The binder covered a patch of β-strands and neighboring loops on its target, a fimbrial protein from Burkholderia. The strands presented mostly nonpolar side chains, while the loops added a largely polar and charged rim.

The target sequence, possibly a single domain of the protein, was: MKKIAFAMSLFGLACAAANTAHASDGTVNFTGSIVASTCQIEPGTNNQVVSLPRVSTSQLASVGATIGRTPFVFLVSGCEMNAEGGDTSAPAKKVSVAFEDGPNVDLSTGRLNLTGADAASGVQIQILNDKYEPVIVGSSASEQRTQTVDINTDSGTAALVFSAQYIATSATVTGGSANSYVTYSLVYP

The starting design, a 63-residue minibinder, was: QKFSLNSSFGRAVKNVMLDRMRKRGVDVSEKEVEEILEQYEGVPRPEVLQRFAMFIEYFKENQ

Folding the sequences together gives this model.
């Protein structure tokens, strides 16, 4: 047996031993909270339909052109603190909405793709917050720019208004249907 | 479904309208808001919700 081959075998064994587990390499901290909130979207309004106006392709003739801004609202009720009922010091004083990632969400733009075989091309649906700033759909709740509103402590109610609009992603929009959907959840900051 | 003031939906709409108007300094009574909403009795809820969205857009909390 050559001395070089034996020495290489011995170094290989020592390197394997040197790769044994040691104490931890670091820490990942998870932080969060669980709130005692009973807020709900009012029954019968949790699956709402937002009817955007009928528009012509001439109104969408350049990339970034917008038209058809239409407000829609989330009506929130039943916002009672756990045992403290209506106390302003209770954990859930504020509420927001997070629009979730899904099949129709274009994560590169934060907008909604249209659905269906007959859908218009070169158009997305954009969601705006109550200041008419673009919502980044599918991003984290802290990044998507949805507003936070106060919960009325006497009635346990809140309302959050958004707008939806068409936005051209191409200078050559073709006509068709303009349907989409997005799921959402309530967020308590 | 149809709007009714005597439903959980109708009461929630009323309560938010009162809150938003009063926060804007409008001196409005519960009865006055009820009288406005009575005009929508029996109207399809999606239509009422659309009108409510326009109201909230006008009475935004973060004006």
């Amino acid at each position: 047996m050559k001395k070089i081959a034996f020495a290489m075998s011995l170094f290989g064994l020592a390197c394997a031993a040197a790769n044994t587990a040691h104490a931890s390499d670091g820490t990942v901290n998870f932080t969060g909270s669980i709130v005692a909130s009973t807020c709900q979207i009012e029954p019968g309004t949790n699956n709402q339909v937002v009817s955007l106006p009928r528009v012509s392709t001439s109104q969408l003739a350049s990339v970034g052109a917008t038209i058809g801004r239409t407000p829609f609202v989330f009506l929130v009720s039943g916002c009672e603190m756990n045992a403290e009922g209506g106390d302003t010091s209770a954990p859930a004083k504020k509420v927001s909405v997070a629009f979730e990632d899904g099949p129709n969400v274009d994560l590169s733009t934060g907008r909604l793709n249209l659905t269906g075989a007959d859908a218009a091309s070169g158009v997305q649906i954009q969601i705006l917050n109550d200041k008419y700033e673009p919502v980044i759909v599918g991003s984290s709740a802290s990044e998507q720019r949805t507003q936070t509103v106060d919960i009325n402590t006497d009635s346990g109610t809140a309302a959050l208004v958004f707008s939806a609009q068409y936005i051209a992603t191409s200078a050559t929009v073709t006509g068709g249907s303009a349907n989409s959907y997005v799921t959402y959840s309530l967020v308590y900051p | 479904q149809k709007f009714s003031l005597n439903s959980s939906f109708g009461r929630a709409v009323k309560n938010v309208m009162l809150d938003r108007m009063r926060k804007r300094g409008v001196d409005v009574s519960e009865k006055e808001v009820e009288e406005i909403l009575e005009q929508y009795e029996g109207v399809p809820r999606p239509e009422v919700l659309q009108r409510f969205a326009m109201f909230i857009e006008y009475f935004k909390e973060n004006q």

The binder's first helix lay against target residues E42, L75 and A159, and its third helix ran across target P71, V73 and V161 toward D130 and Y132. Every structure and binding effect described here was computed, and none was measured. Each candidate was made from the running best, initially the starting design, and compared with it.

The first candidate, carrying A12I and V16L, looked like a large step backward in predicted binding. Both substitutions enlarged side chains in the first helix. I12 kept alanine's contact with target E42 but traded L75 for T157, while L16 only grazed the target where valine had rested on its A158 and A159. Binder residues N15, D19 and R20 also lost contacts, suggesting that the combined bulk unseated the helix.

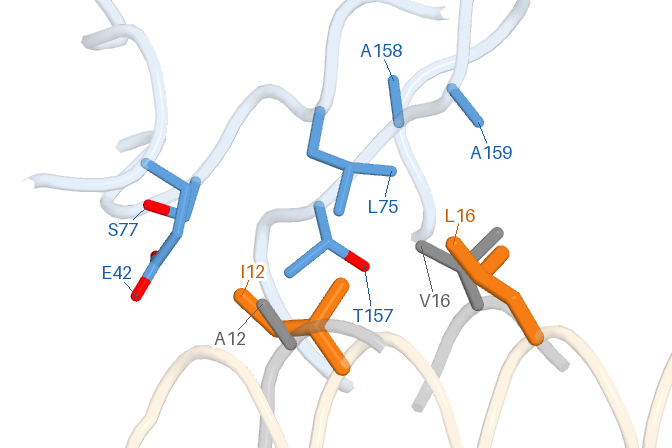
A12I and V16L are shown near target E42, L75, T157 and A159, with old side chains in gray, new ones in orange and target residues in blue. The close-ups each come from a single predicted structure, whose polar contacts are dashed; a bond that most other predictions lack is treated as absent in the text.

When L49F and I56Y were introduced, the computed verdict was severe impairment. In the third helix, L49 had nestled against target T45, Q48 and V73, and I56 against target V73, A159 and V161. The candidate could not be placed reliably on the target, leaving no new contacts to read. One or both rings may have been too large.

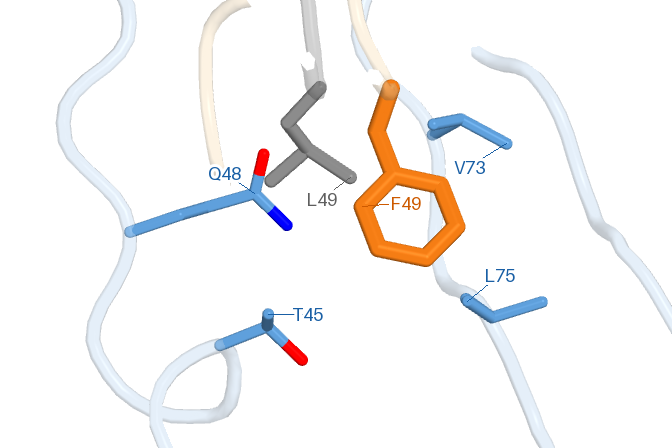
L49F is laid onto the earlier design's pose, beside target T45, Q48, V73 and L75.

With K60M, the binder was predicted to grip the target better. Near the end of the third helix, lysine had hydrogen-bonded to the backbone of target D130. Methionine gave up that bond, stayed against D130 and reached target V161, which plausibly suited its flexible, nonpolar chain. Next door, binder E61 left the like-charged target D150 for a salt bridge with target R69 and a hydrogen bond to Y132. K60M was carried forward.

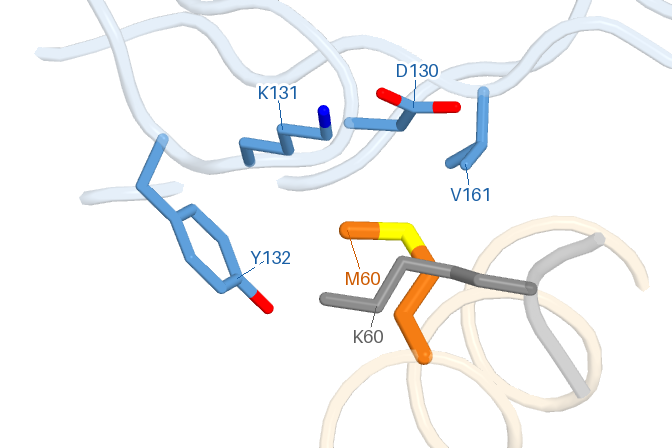
K60M is shown with target D130, Y132 and V161.

The A12V and I56L variant, built from the new running best, was modelled as the stronger binder. In that background, A12 had touched only target L75, whereas valine also reached E42 and T157. Leucine at 56 kept target V161 and added V73. Modest changes in nonpolar shape seemed to improve the fit, although neither substitution could be credited alone. Both were kept.

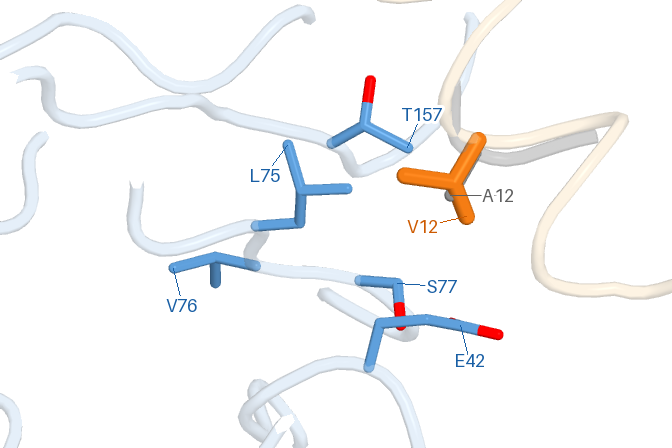
A12V is shown among target E42, L75 and T157.

The V16A and E57N mutant looked like a major setback in the predictions. Alanine at 16 scarcely reached target A159, on which valine had rested, and binder R20 lost its hydrogen bond to that residue's backbone. Asparagine at 57 retained the contact with target P71 and the hydrogen bond to Y132, but no longer lay against the tyrosine. Either shortened side chain could have loosened the interface.

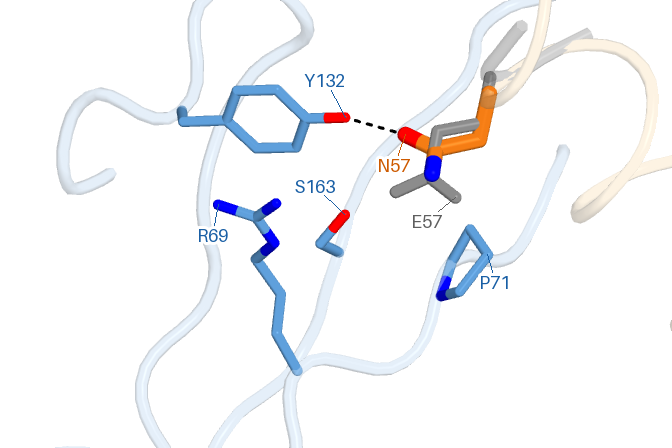
E57N is shown beside target R69, P71 and Y132.

Once S8Y and V12W were introduced, the forecast was for much poorer binding. Binder S8 had hydrogen-bonded to target E42, and V12 had fitted among target E42, L75 and T157. No trustworthy arrangement of the complex emerged. The first helix probably lay too close to the target here to accommodate both large aromatic groups.

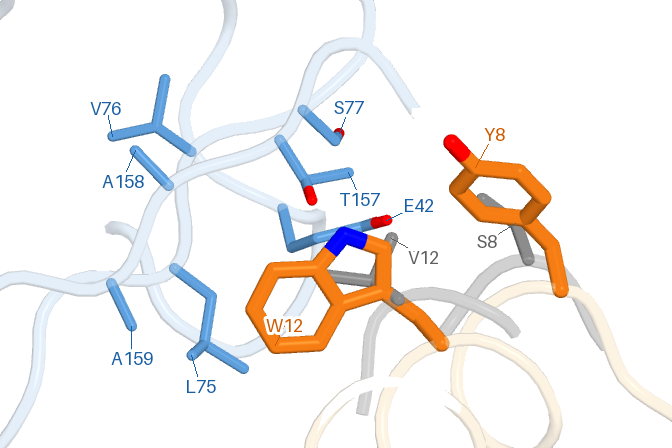
S8Y and V12W are shown with target E42, L75, S77 and T157.

With N15R and E57R, the binder's predicted hold was far weaker. R15 still lay against target S155. R57 preserved glutamate's contacts with target P71 and Y132 and even added a hydrogen bond to the backbone of D130. The contacts did not explain the loss, although reversing a charge near target R69 may have been unfavorable.

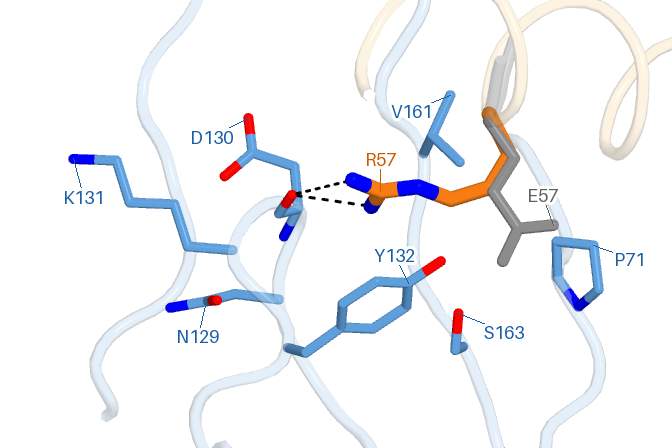
E57R is shown near target P71, D130 and Y132.

The E57A variant came out neither stronger nor weaker in the calculation. Alanine stayed on target P71 but surrendered the contact and hydrogen bond with Y132, against which binder E61 now settled. Glutamate therefore seemed dispensable, so its removal alone was unlikely to explain the earlier losses involving position 57. The running best kept E57.

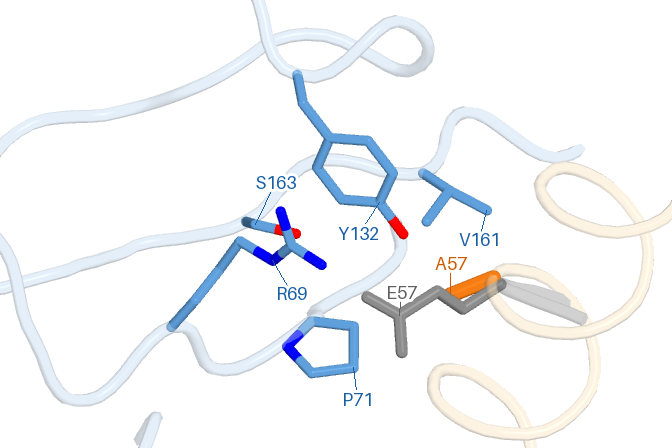
E57A is shown with target R69, P71 and Y132.

The F9S and Q50W mutant looked, by prediction, like a long step backward. Serine at 9 kept the backbone hydrogen bond and contact with target E42, but lost the phenyl ring's contacts with target T45 and L75. Binder L49 and L56 also came away from target V73. Position 50 only skimmed target T70 and P71 with either side chain, making the missing ring the likelier cause, though it was not tested alone.

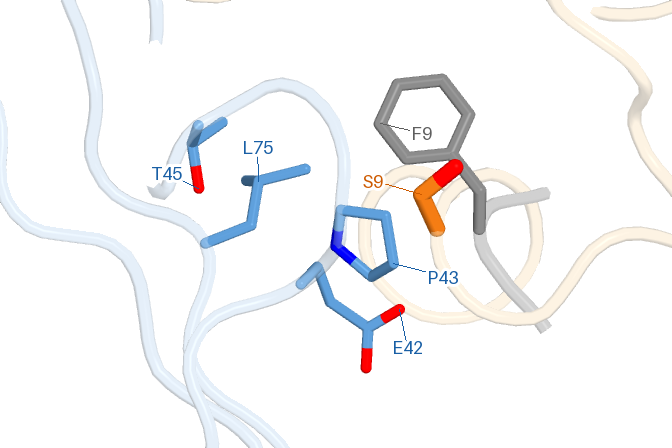
F9S is shown beside target E42, T45 and L75.

When R20F and L49N went in, the modelled result was impaired binding. Phenylalanine at 20 could not replace arginine's hydrogen bond to the backbone of target A159 and found no lasting contact. Asparagine at 49 kept target T45 but let go of Q48, V73 and L75. Both helices thus lost contacts, and their shares of the cost could not be separated.

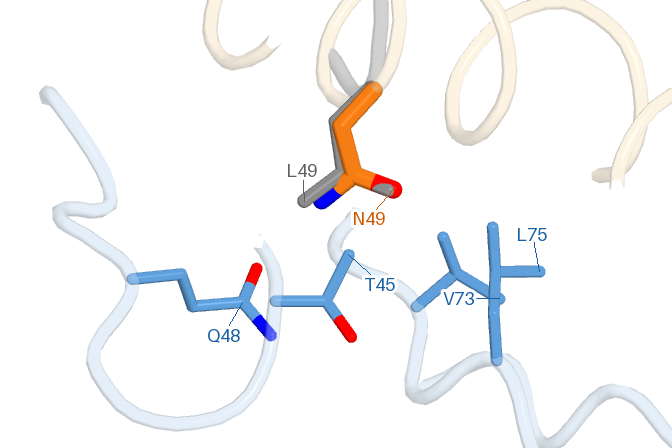
L49N, from the pair with R20F, is shown near target T45, Q48, V73 and L75.

With R11K and L49N, the binder was expected to grip far less well. Position 11, in the first helix, made no steady contact as arginine or lysine. N49 merely brushed target T45, Q48, V73 and L75, where leucine had sat snugly. Lost nonpolar packing was a plausible contributor in this background, but an indirect effect of R11K could not be excluded.

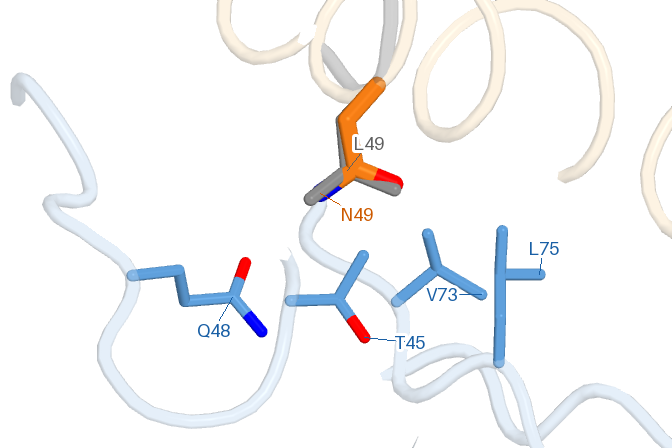
L49N, from the pair with R11K, is shown near target T45, Q48, V73 and L75.

The R20W and P46Q variant was built next and emerged as the stronger predicted binder. Tryptophan exchanged arginine's hydrogen bond to target A159 for nonpolar contact with V161. Early in the third helix, P46 had made no stable contact, whereas glutamine lay against target Q48 and hydrogen-bonded to the backbone of N47 and V49. An amide can offer a loop the hydrogen-bond donors that proline lacks. Either substitution could have driven the gain, and both joined the running best.

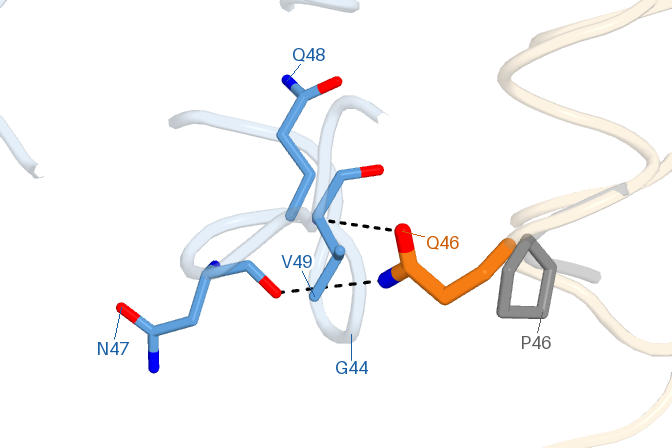
P46Q is shown beside target N47, Q48 and V49.

When L49N was introduced alone, the computed verdict was essentially no change. Asparagine again lost target V73 and L75 and kept T45, but this time it hydrogen-bonded to Q48. That bond, perhaps helped by binder Q46 holding the same loop, may have offset the lost packing. The need for leucine apparently depended on the other substitutions present. The running best retained L49.

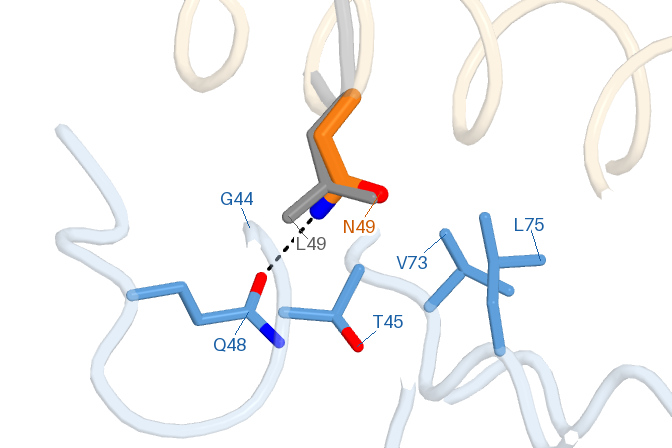
L49N is shown with target G44, T45, Q48, V73 and L75.

The E57A and F59L mutant looked like an improvement in predicted binding. Alanine kept target P71 while giving up a salt bridge to R69 and the contacts with Y132. Position 59, also in the third helix, had no steady target contact before or after, and some packing was lost elsewhere. The contacts did not account for the gain. E57A had been neutral in an earlier background, which hinted at an indirect role for F59L without isolating it. Both were carried forward.

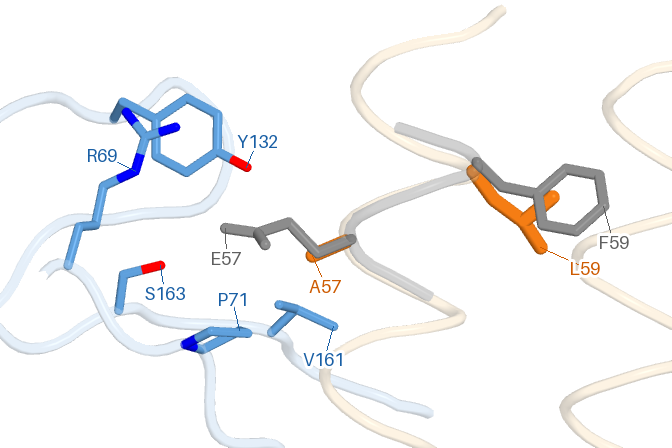
E57A and F59L are shown with target R69, P71 and Y132.

With A53W, the modelled grip was far worse. The alanine's methyl group, midway along the third helix, had been tucked against target P71, F72 and V73. With tryptophan there, no dependable bound structure was obtained. Most likely the large ring kept the helix from lying close against the strand.

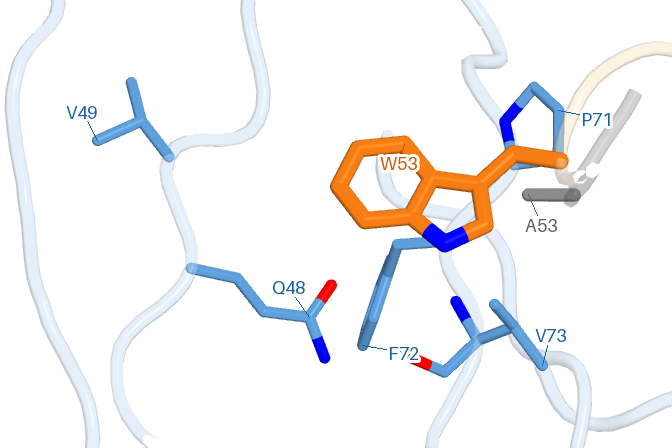
A53W is shown near target P71, F72 and V73.

The W20F and R45N variant, made from the running best, was predicted to bind about equally well. The smaller ring at 20 kept target A159 but lost V161. In the third helix, R45 had only grazed target P43 and G44, and asparagine made no persistent contact. Little of importance seemed to have been removed, and the running best stayed as it was.

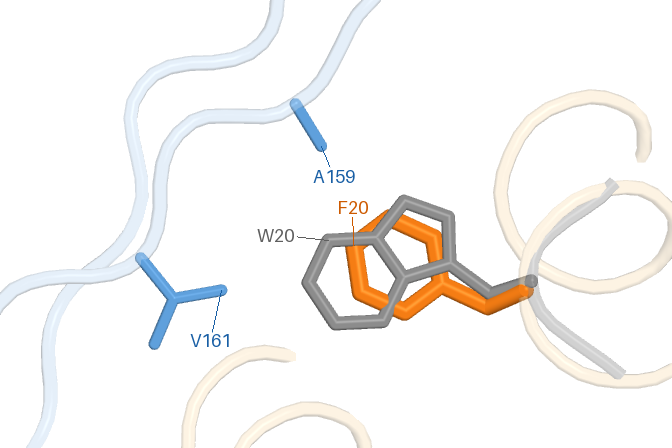
W20F is shown beside target A159 and V161.

The best design overall carried A12V, R20W, P46Q, I56L, E57A, F59L and K60M. It was predicted to bind far better than the starting design, and its interface was modelled with confidence.

Its sequence was: QKFSLNSSFGRVVKNVMLDWMRKRGVDVSEKEVEEILEQYEGVPRQEVLQRFAMFLAYLMENQ

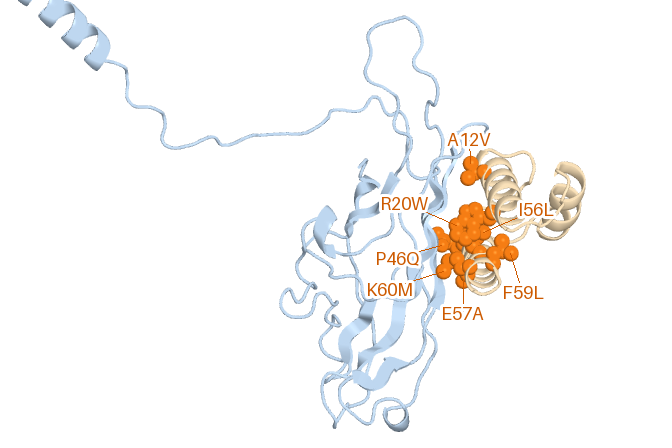
The whole final complex is shown with the target in pale blue, the binder in pale orange and side chains that differ from the start as orange spheres.

Against this target, the predictions favored closely fitted nonpolar side chains over the strands. On the binder's first helix, that meant F9 against target T45 and L75, compact valines at 12 and 16, and an aromatic ring at 20 near target A159. On the third helix, it meant a small alanine at 53, F52 against target L75, and L56 and M60 against target V161. Only the preferences at 53 and 60 rested on single substitutions; the others came from pairs or, for F52, from contacts alone.

At the rim, the favored design used polar partners: binder S8 for target E42, D19 for target N152, Q46 for the backbone of target N47, and E61 for target R69 and Y132. Alanine sufficed at binder position 57, and leucine was the safer choice at 49, although asparagine was tolerated once W20 and Q46 were present. The predictions argued against bulk at 53 and, less certainly because the substitutions came in pairs, against large rings at 8, 12, 49 and 56, enlarging 12 and 16 together, arginines at 15 and 57 together, and trimming F9 or V16.